Antibody variants against a small metal-binding protein

The target is the small metal-binding protein from Thermoplasmatales.

Target sequence: MTYYFKCRDLGWDCSFEHHAEKREDLYPRIRIHFHYAHATNEISDEMMKKIDSVITEGERRDDLPI

Starting antibody Fv, with VH and VL each numbered sequentially: VH: QVQLQQSGPRLVRPSQTLSLTCAISGDSVSSSSVTWSWIRQSPSRGLEWLGRTFYRSSWLNDYAVSVKSRITVNPDTSRNQFTLQLNSVTPEDTALYYCARLEDGTGNTLDIYWGQGTLVTVSS VL: QSALTQPASVSGSPGQSITISCTGTSSDDVDLFGVTWYQQHPDKAPKVLLYYVSFRESGVSSRFSGSKSGNTASLTISGLQAEDQADYHCSSIAKNPLEVFGGGTKLTVL

Predicted complex (target, then binder):
Amino acid sequence: MTYYFKCRDLGWDCSFEHHAEKREDLYPRIRIHFHYAHATNEISDEMMKKIDSVITEGERRDDLPI
Amino acid sequence: QVQLQQSGPRLVRPSQTLSLTCAISGDSVSSSSVTWSWIRQSPSRGLEWLGRTFYRSSWLNDYAVSVKSRITVNPDTSRNQFTLQLNSVTPEDTALYYCARLEDGTGNTLDIYWGQGTLVTVSS
Amino acid sequence: QSALTQPASVSGSPGQSITISCTGTSSDDVDLFGVTWYQQHPDKAPKVLLYYVSFRESGVSSRFSGSKSGNTASLTISGLQAEDQADYHCSSIAKNPLEVFGGGTKLTVL
Repeated sequence: MTYYFKCRDLGWDCSFEHHAEKREDLYPRIRIHFHYAHATNEISDEMMKKIDSVITEGERRDDLPI
Repeated sequence: QVQLQQSGPRLVRPSQTLSLTCAISGDSVSSSSVTWSWIRQSPSRGLEWLGRTFYRSSWLNDYAVSVKSRITVNPDTSRNQFTLQLNSVTPEDTALYYCARLEDGTGNTLDIYWGQGTLVTVSS
Repeated sequence: QSALTQPASVSGSPGQSITISCTGTSSDDVDLFGVTWYQQHPDKAPKVLLYYVSFRESGVSSRFSGSKSGNTASLTISGLQAEDQADYHCSSIAKNPLEVFGGGTKLTVL
């Protein structure tokens, strides 16, 4: 089972995407991306709910980087 | 290729304002995916992040607490550069100053470019 | 006083492997997943070696590798060469200041 996050699914003009085999492994990389790209040094509870709502799951796609 | 070219005075007197410029080629200072930072290096404190400016729908700044009351980092879109101003300097501000560009990419990529460095001496 | 602690110096002989540590404190909320390693030769700007703990910058030798365990990130240099003699710095993201550097490590090649 692979979990997917796309920054564009938050409604932003941002091409950042990330995937992980465990849902909880997405968040460290998302926090760092938000720090650099979205000027968010701490993700609010409201923003975290939005992030959670756009995470999808499925079988690993063949075109994903290792 | 992105390049950062620094300029500014190398000697500043105590109580004056230190001003440095970082000119950008190969990118725009208003690029929405990038942060523009100043870092300094001294023998006593090593590398020290000072602050950044960046554009995300509007211009934003973040500053290190240690210099927050004295520092300003400004973009200049017409000259495609960004500046450091540090007020009320003392000899403890003597350091090698660097500007830097950082862009977080997809797929665990991170682009970091540093300027050449400017040694600034603060003394009478 | 940095939120990231590095040994002041490390030494090794040509051909050996050495490891430089970068240890965070929980009081500063340092995110070690964001660790970047730099090499700095005299009179030069720092050069990126690794970012995000273990990802190697383009053109950097595979002799440089990184890992993280607990509250410590590590840079390992295998097959040590004279040209590896330099200062090494780690950095990461923290709450205050937002970006933090370790104190630096001087590597001497004997």

All structures and outcomes here are computed predictions about the interface, not measurements.

Design 1. VH Leu102 rests against target Tyr36. Is predicted binding preserved, improved or reduced following VH L102N? Result: Reduced. The variant cannot be placed reliably, so its contacts are unknown. A polar amide probably suits the tyrosine ring less well than leucine does.

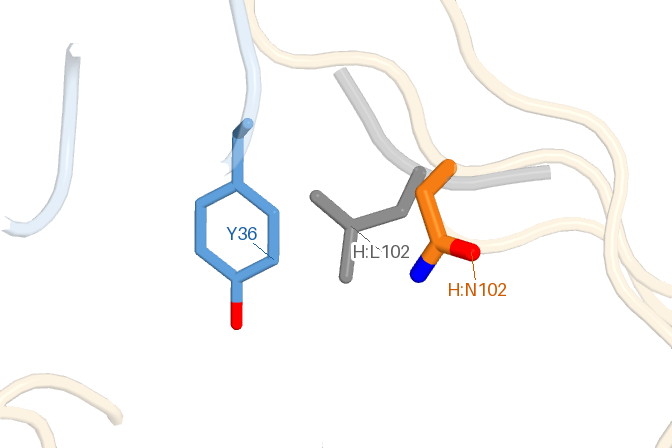
VH L102N, overlaid on the earlier pose, with the old side chain gray, the new one orange and target Tyr36 blue. Throughout, dashed lines are the polar contacts of just the one model drawn; the description keeps to bonds found in a majority of the models.

Design 2. VH Asp104 forms a salt bridge with target Arg29, hydrogen-bonds to His33 and lies against His33 and Tyr36; VL Phe55 has no consistent contact. Would VH D104H + VL F55Y make predicted binding worse or better? Result: Worse. VH His104 keeps the His33 bond and VL Tyr55 bonds to target Arg29, but the Arg29 salt bridge disappears. Losing that charge pair is a plausible cause, though neither change is isolated.

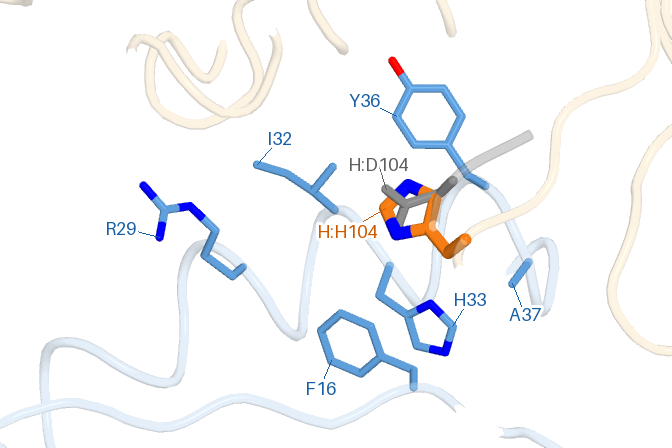
VH D104H among target Phe16, Arg29, His33 and Tyr36.

Design 3. VL Phe33 lies against target Pro28, Arg29 and Ile32. Is VL F33D a predicted upgrade? Result: No, more of a sidegrade. VL Asp33 and Asp31 both form salt bridges with target Arg31, which may offset the lost packing.

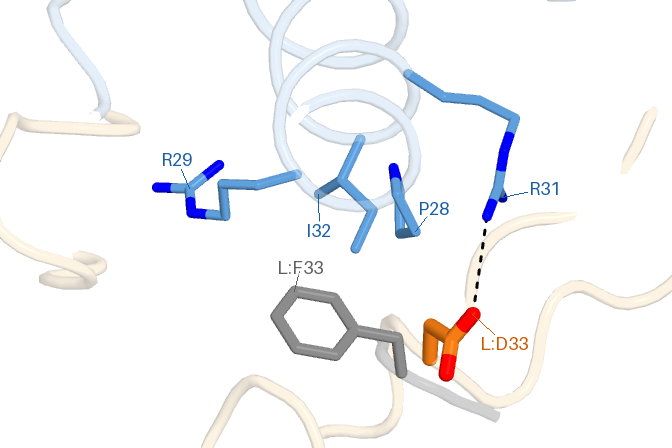
VL F33D with target Pro28, Arg29, Arg31 and Ile32.

Design 4. VH Asp104 pairs with target Arg29, while VL Ile93 nestles against target Ile32, His35 and Tyr36. Does VH D104H + VL I93L make a better predicted binder? Result: No, a worse one. No dependable pose emerges. Suspicion falls on D104H, which design 2 shares.

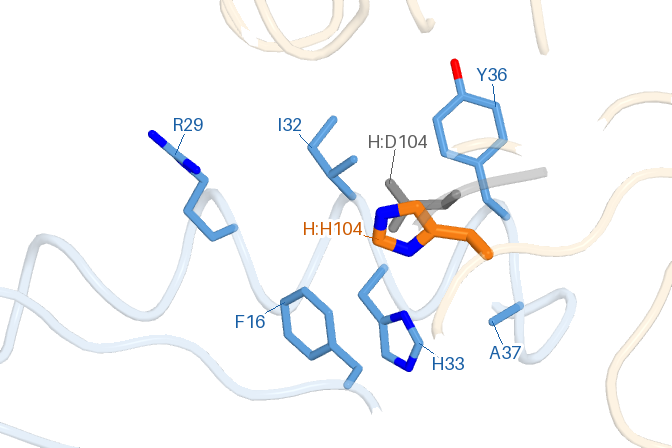
VH D104H near target Arg29, His33 and Tyr36.

Design 5. VL Phe33 and Ile93 both meet target Ile32, and VL Leu98 grazes target His35. Is modelled binding preserved, improved or reduced following VL F33D + I93L + L98P? Result: Preserved. VL Leu93 keeps isoleucine's partners, the VL Pro98 backbone bonds to target His35, and VL Asp33 makes only faint contact. Position 93 appears to tolerate a similar aliphatic side chain.

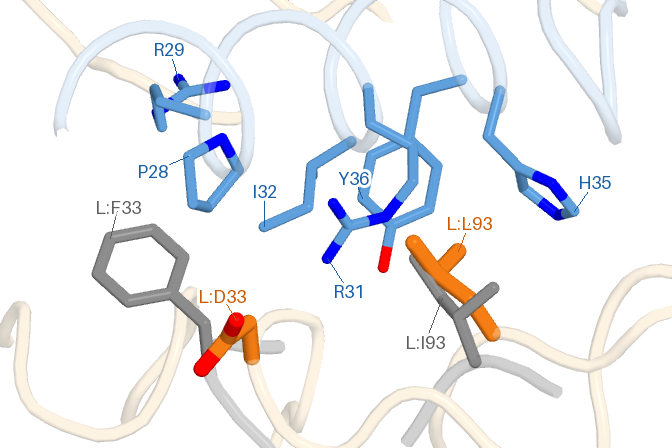
VL I93L and F33D with target Arg31, Ile32, His35 and Tyr36.

Design 6. VL Phe33 spans target Pro28, Arg29 and Ile32. Would VL F33W make predicted binding worse or better? Result: Neither. Tryptophan contacts only Pro28. Together with design 3, this suggests that the phenylalanine's broader packing is dispensable.

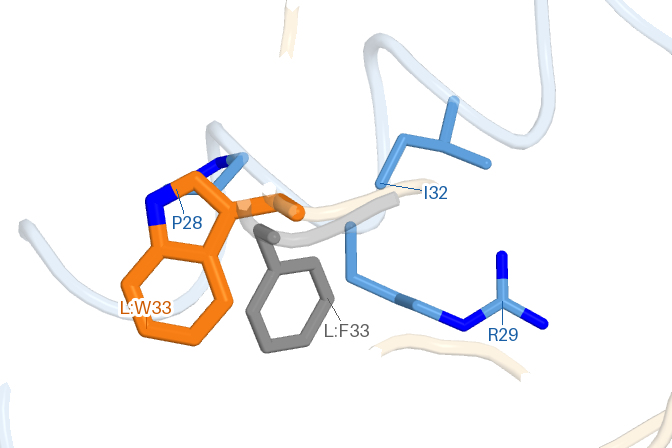
VL F33W beside target Pro28, Arg29 and Ile32.

Design 7. VL Gly34 scarcely reaches target Ile32, and VL Lys95 forms a salt bridge with target Glu42. Is VL G34A + K95N a predicted upgrade? Result: Yes, and it replaces the start as the current lead. The pose shifts: VL Ala34 and Asp31 settle against target Ile32 as VL Phe33 draws away, and VH Ser32 meets target Asp13. VL Asn95 gives up the salt bridge. The added methyl may fill space beside Ile32, but the two changes cannot be credited separately.

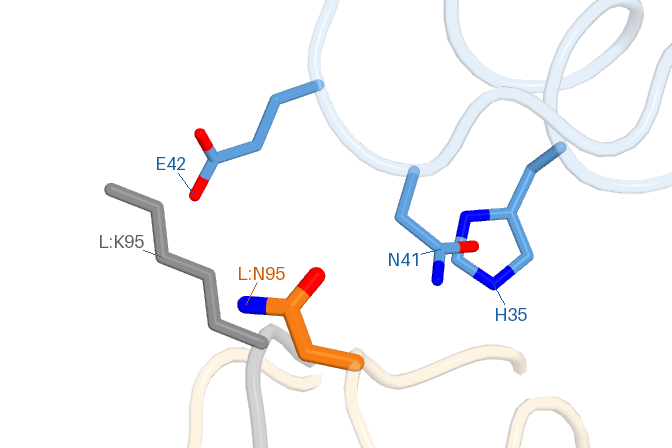
VL K95N with target His35, Asn41 and Glu42.

Design 8. VH Asp104 engages target Arg29 and His33, and VL Ile93 sits against target Ile32, His35 and Tyr36. Does VH D104Q + VL I93Y make a better predicted binder? Result: No, a far worse one. There is no trustworthy pose to inspect. Glutamine removes a charge and tyrosine may crowd the target helix; either could contribute.

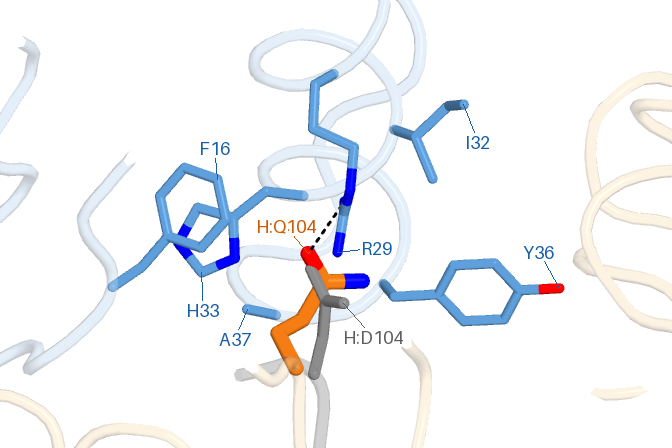
VH D104Q among target Phe16, Arg29, His33 and Tyr36.

Design 9. VH Leu102 and Leu110 both touch target Tyr36, while VL Ala34 touches target Ile32. Is predicted binding preserved, improved or reduced following VH L102Q + VH L110N + VL A34T? Result: Greatly reduced. The pose is uncertain, but all three changes put polar groups at hydrophobic contacts, a likely cost that echoes design 1.

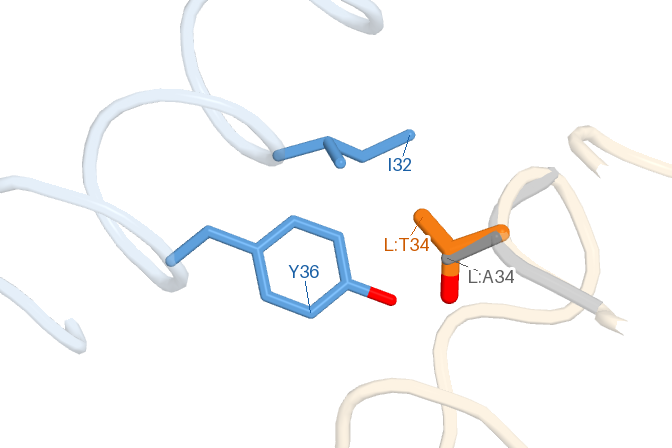
VL A34T, overlaid on the earlier pose, with target Ile32 and Tyr36.

Design 10. VH Thr35 only brushes target Tyr36. Would VH T35E make computed binding worse or better? Result: Neither. Glutamate also just skims Tyr36, with some contacts rearranged elsewhere. The new charge apparently finds no partner.

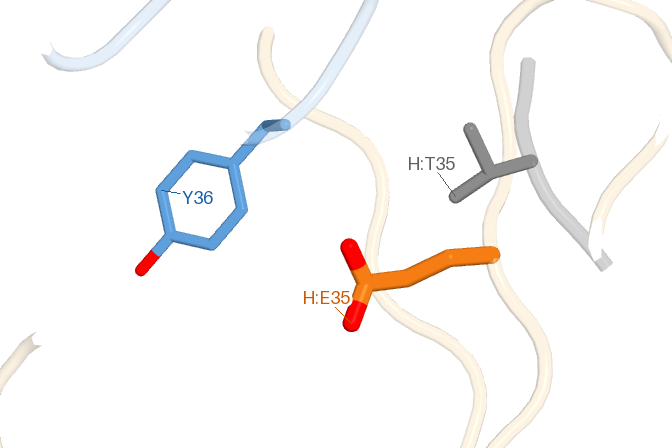
VH T35E beside target Tyr36.

Design 11. VH Ser32 bonds to the backbone of target Asp13, and VL Ala34 meets target Ile32. VL Tyr52 hydrogen-bonds to target Arg29 and lies against Arg29, Ile32 and Tyr36. Is VH S32P + VL A34W + VL Y52F a predicted upgrade? Result: No, a downgrade. VL Trp34 reaches target Arg31 and Ile32, but VH Pro32 and VL Phe52 lose their hydrogen bonds, as do VH Gly105 and Thr106. The missing donors, the tryptophan's bulk or both may be responsible.

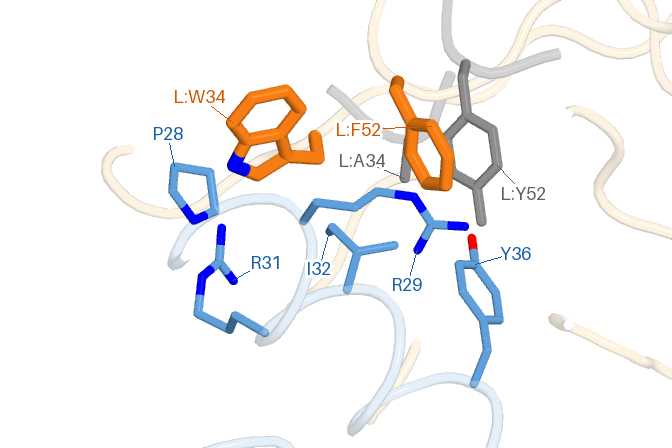
VL Y52F and A34W with target Arg29, Arg31, Ile32 and Tyr36.

Design 12. VH Thr35 grazes target Tyr36, VH Leu110 rests against it, and VL Glu57 has no stable partner. Does VH T35N + VH L110F + VL E57P make a better predicted binder? Result: No, it is about the same. VH Asn35 bonds to the Tyr36 backbone, while neither VH Phe110 nor VL Pro57 holds a contact. Gains and losses may cancel.

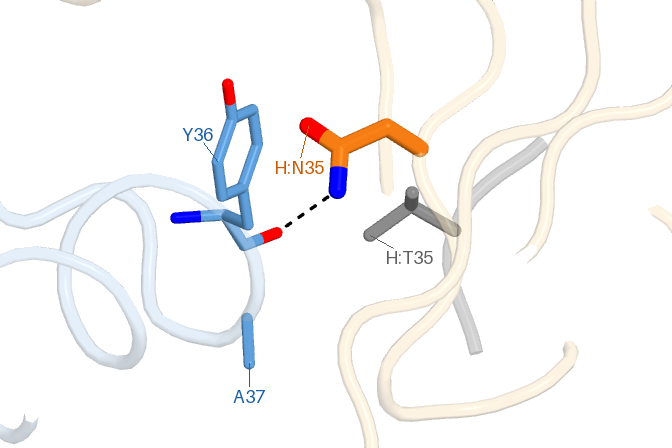
VH T35N with target Tyr36 and Ala37.

Design 13. VH Thr109 lightly touches target Arg29, as VL Phe33 does target Ile32 and VL Asn95 does target His35 and Asn41. Is predicted binding preserved, improved or reduced following VH T109Q + VL F33L + VL N95K? Result: Improved, making this the current lead. VL Leu33 leans on target Pro28, VL Lys95 restores the salt bridge to target Glu42, and VH Gln109 makes no lasting contact. Having the bridge alongside VL Ala34 plausibly helps, though no change is tested alone.

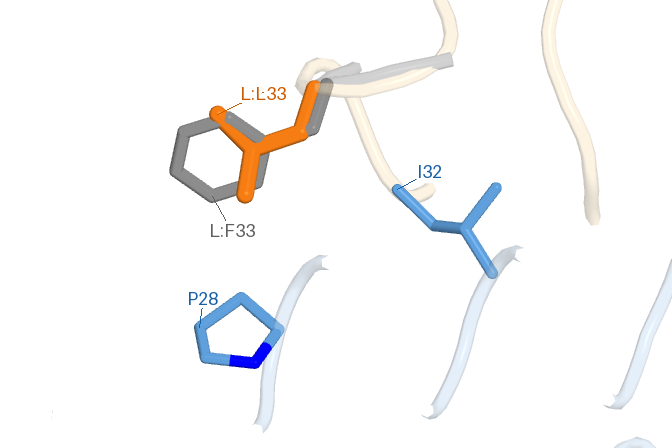
VL F33L with target Pro28 and Ile32.

Design 14. VH Phe54 meets target Ala39, VL Asp31 meets target Ile32, and VL Ala94 brushes target His35. Would VH F54W + VL D31M + VL A94S make predicted binding worse or better? Result: Neither. VH Trp54 still reaches only Ala39, the VL Ser94 backbone bonds to His35, and VL Met31 loses contact. VL Val30 takes over packing against target Pro28 and Ile32, perhaps evening the exchange.

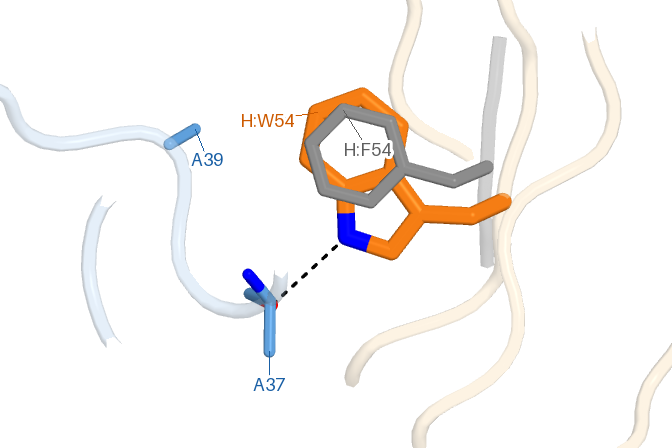
VH F54W with target Ala37 and Ala39.

Design 15. VH Phe54 touches only target Ala39. Is VH F54L a predicted upgrade? Result: Yes, and it becomes the current lead. Leucine contacts target Ala37, His38 and Ala39. VH Thr35 gains a bond to the target Tyr36 backbone, and VH Leu60 and VL Leu98 add packing. The smaller, branched side chain probably lets this target segment sit closer than either aromatic ring does.

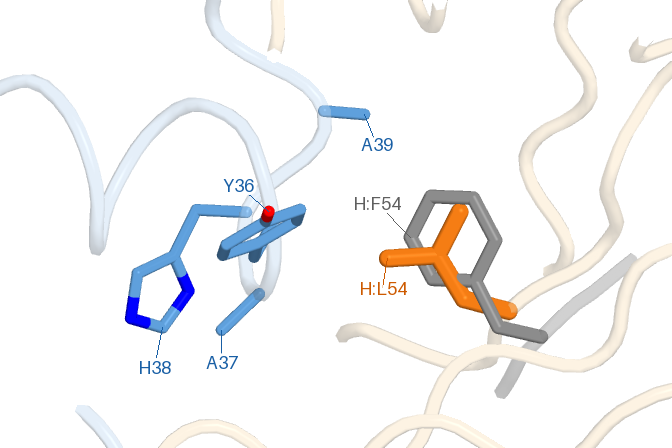
VH F54L with target Tyr36, Ala37, His38 and Ala39.

Design 16. VH Asp104 and Asn108 both engage target Arg29, and VL Leu33 rests on target Pro28. Does VH D104H + VH N108D + VL L33D make a better predicted binder? Result: No, a worse one. VH His104 packs broadly, VH Asp108 pairs with target Arg29, and VL Asp33 pairs with target Arg31. VH Gly105 switches partners and VH Thr106 leaves target Glu17. The contacts do not clearly explain the decline, though the rearranged loop may fit less well.

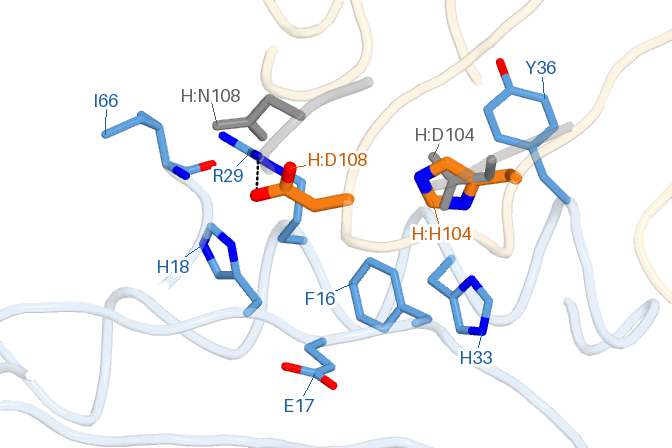
VH D104H and N108D with target Phe16, Glu17, His18, Arg29 and His33.

The best overall is design 15, predicted to bind far better than the start and modelled with a confident interface. It carries VH F54L + T109Q and VL F33L + G34A.

Final sequences: VH: QVQLQQSGPRLVRPSQTLSLTCAISGDSVSSSSVTWSWIRQSPSRGLEWLGRTLYRSSWLNDYAVSVKSRITVNPDTSRNQFTLQLNSVTPEDTALYYCARLEDGTGNQLDIYWGQGTLVTVSS VL: QSALTQPASVSGSPGQSITISCTGTSSDDVDLLAVTWYQQHPDKAPKVLLYYVSFRESGVSSRFSGSKSGNTASLTISGLQAEDQADYHCSSIAKNPLEVFGGGTKLTVL

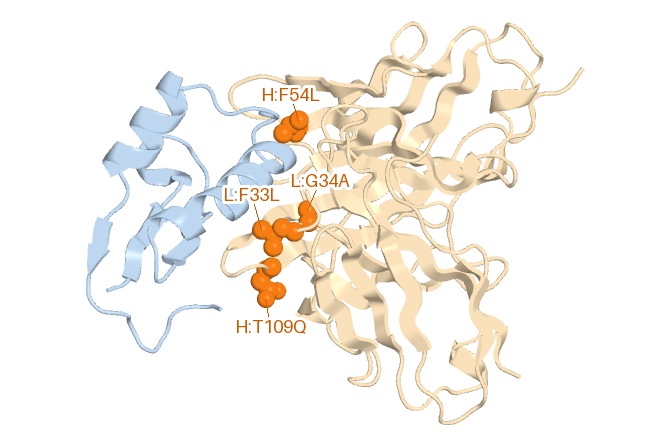
The final complex, with the target pale blue, the binder pale orange and side chains that differ from the start as orange spheres.

The predictions favor a binder that covers target Ile32 and Tyr36 with nonpolar side chains: VH Leu102 and Leu110, VL Ile93 and a small VL Ala34. Around target Arg29 and His33, they favor an acidic VH Asp104, supported by hydrogen bonds to Arg29 from the VH Gly105 backbone, VH Asn108 and VL Tyr52. Leucine is preferred to an aromatic at VH 54, beside target Ala37 to Ala39, and VL Lys95 supplies a positive partner for target Glu42. VL 33 and VH 35 appear tolerant.

The predictions disfavor polar replacements for VH Leu102. Every design that replaces VH Asp104 also fares worse, though always with other changes present. Large aromatics at VL 34 or 93 and removal of the VL Tyr52 hydroxyl deserve caution on weaker evidence, since each appears only in a single combination.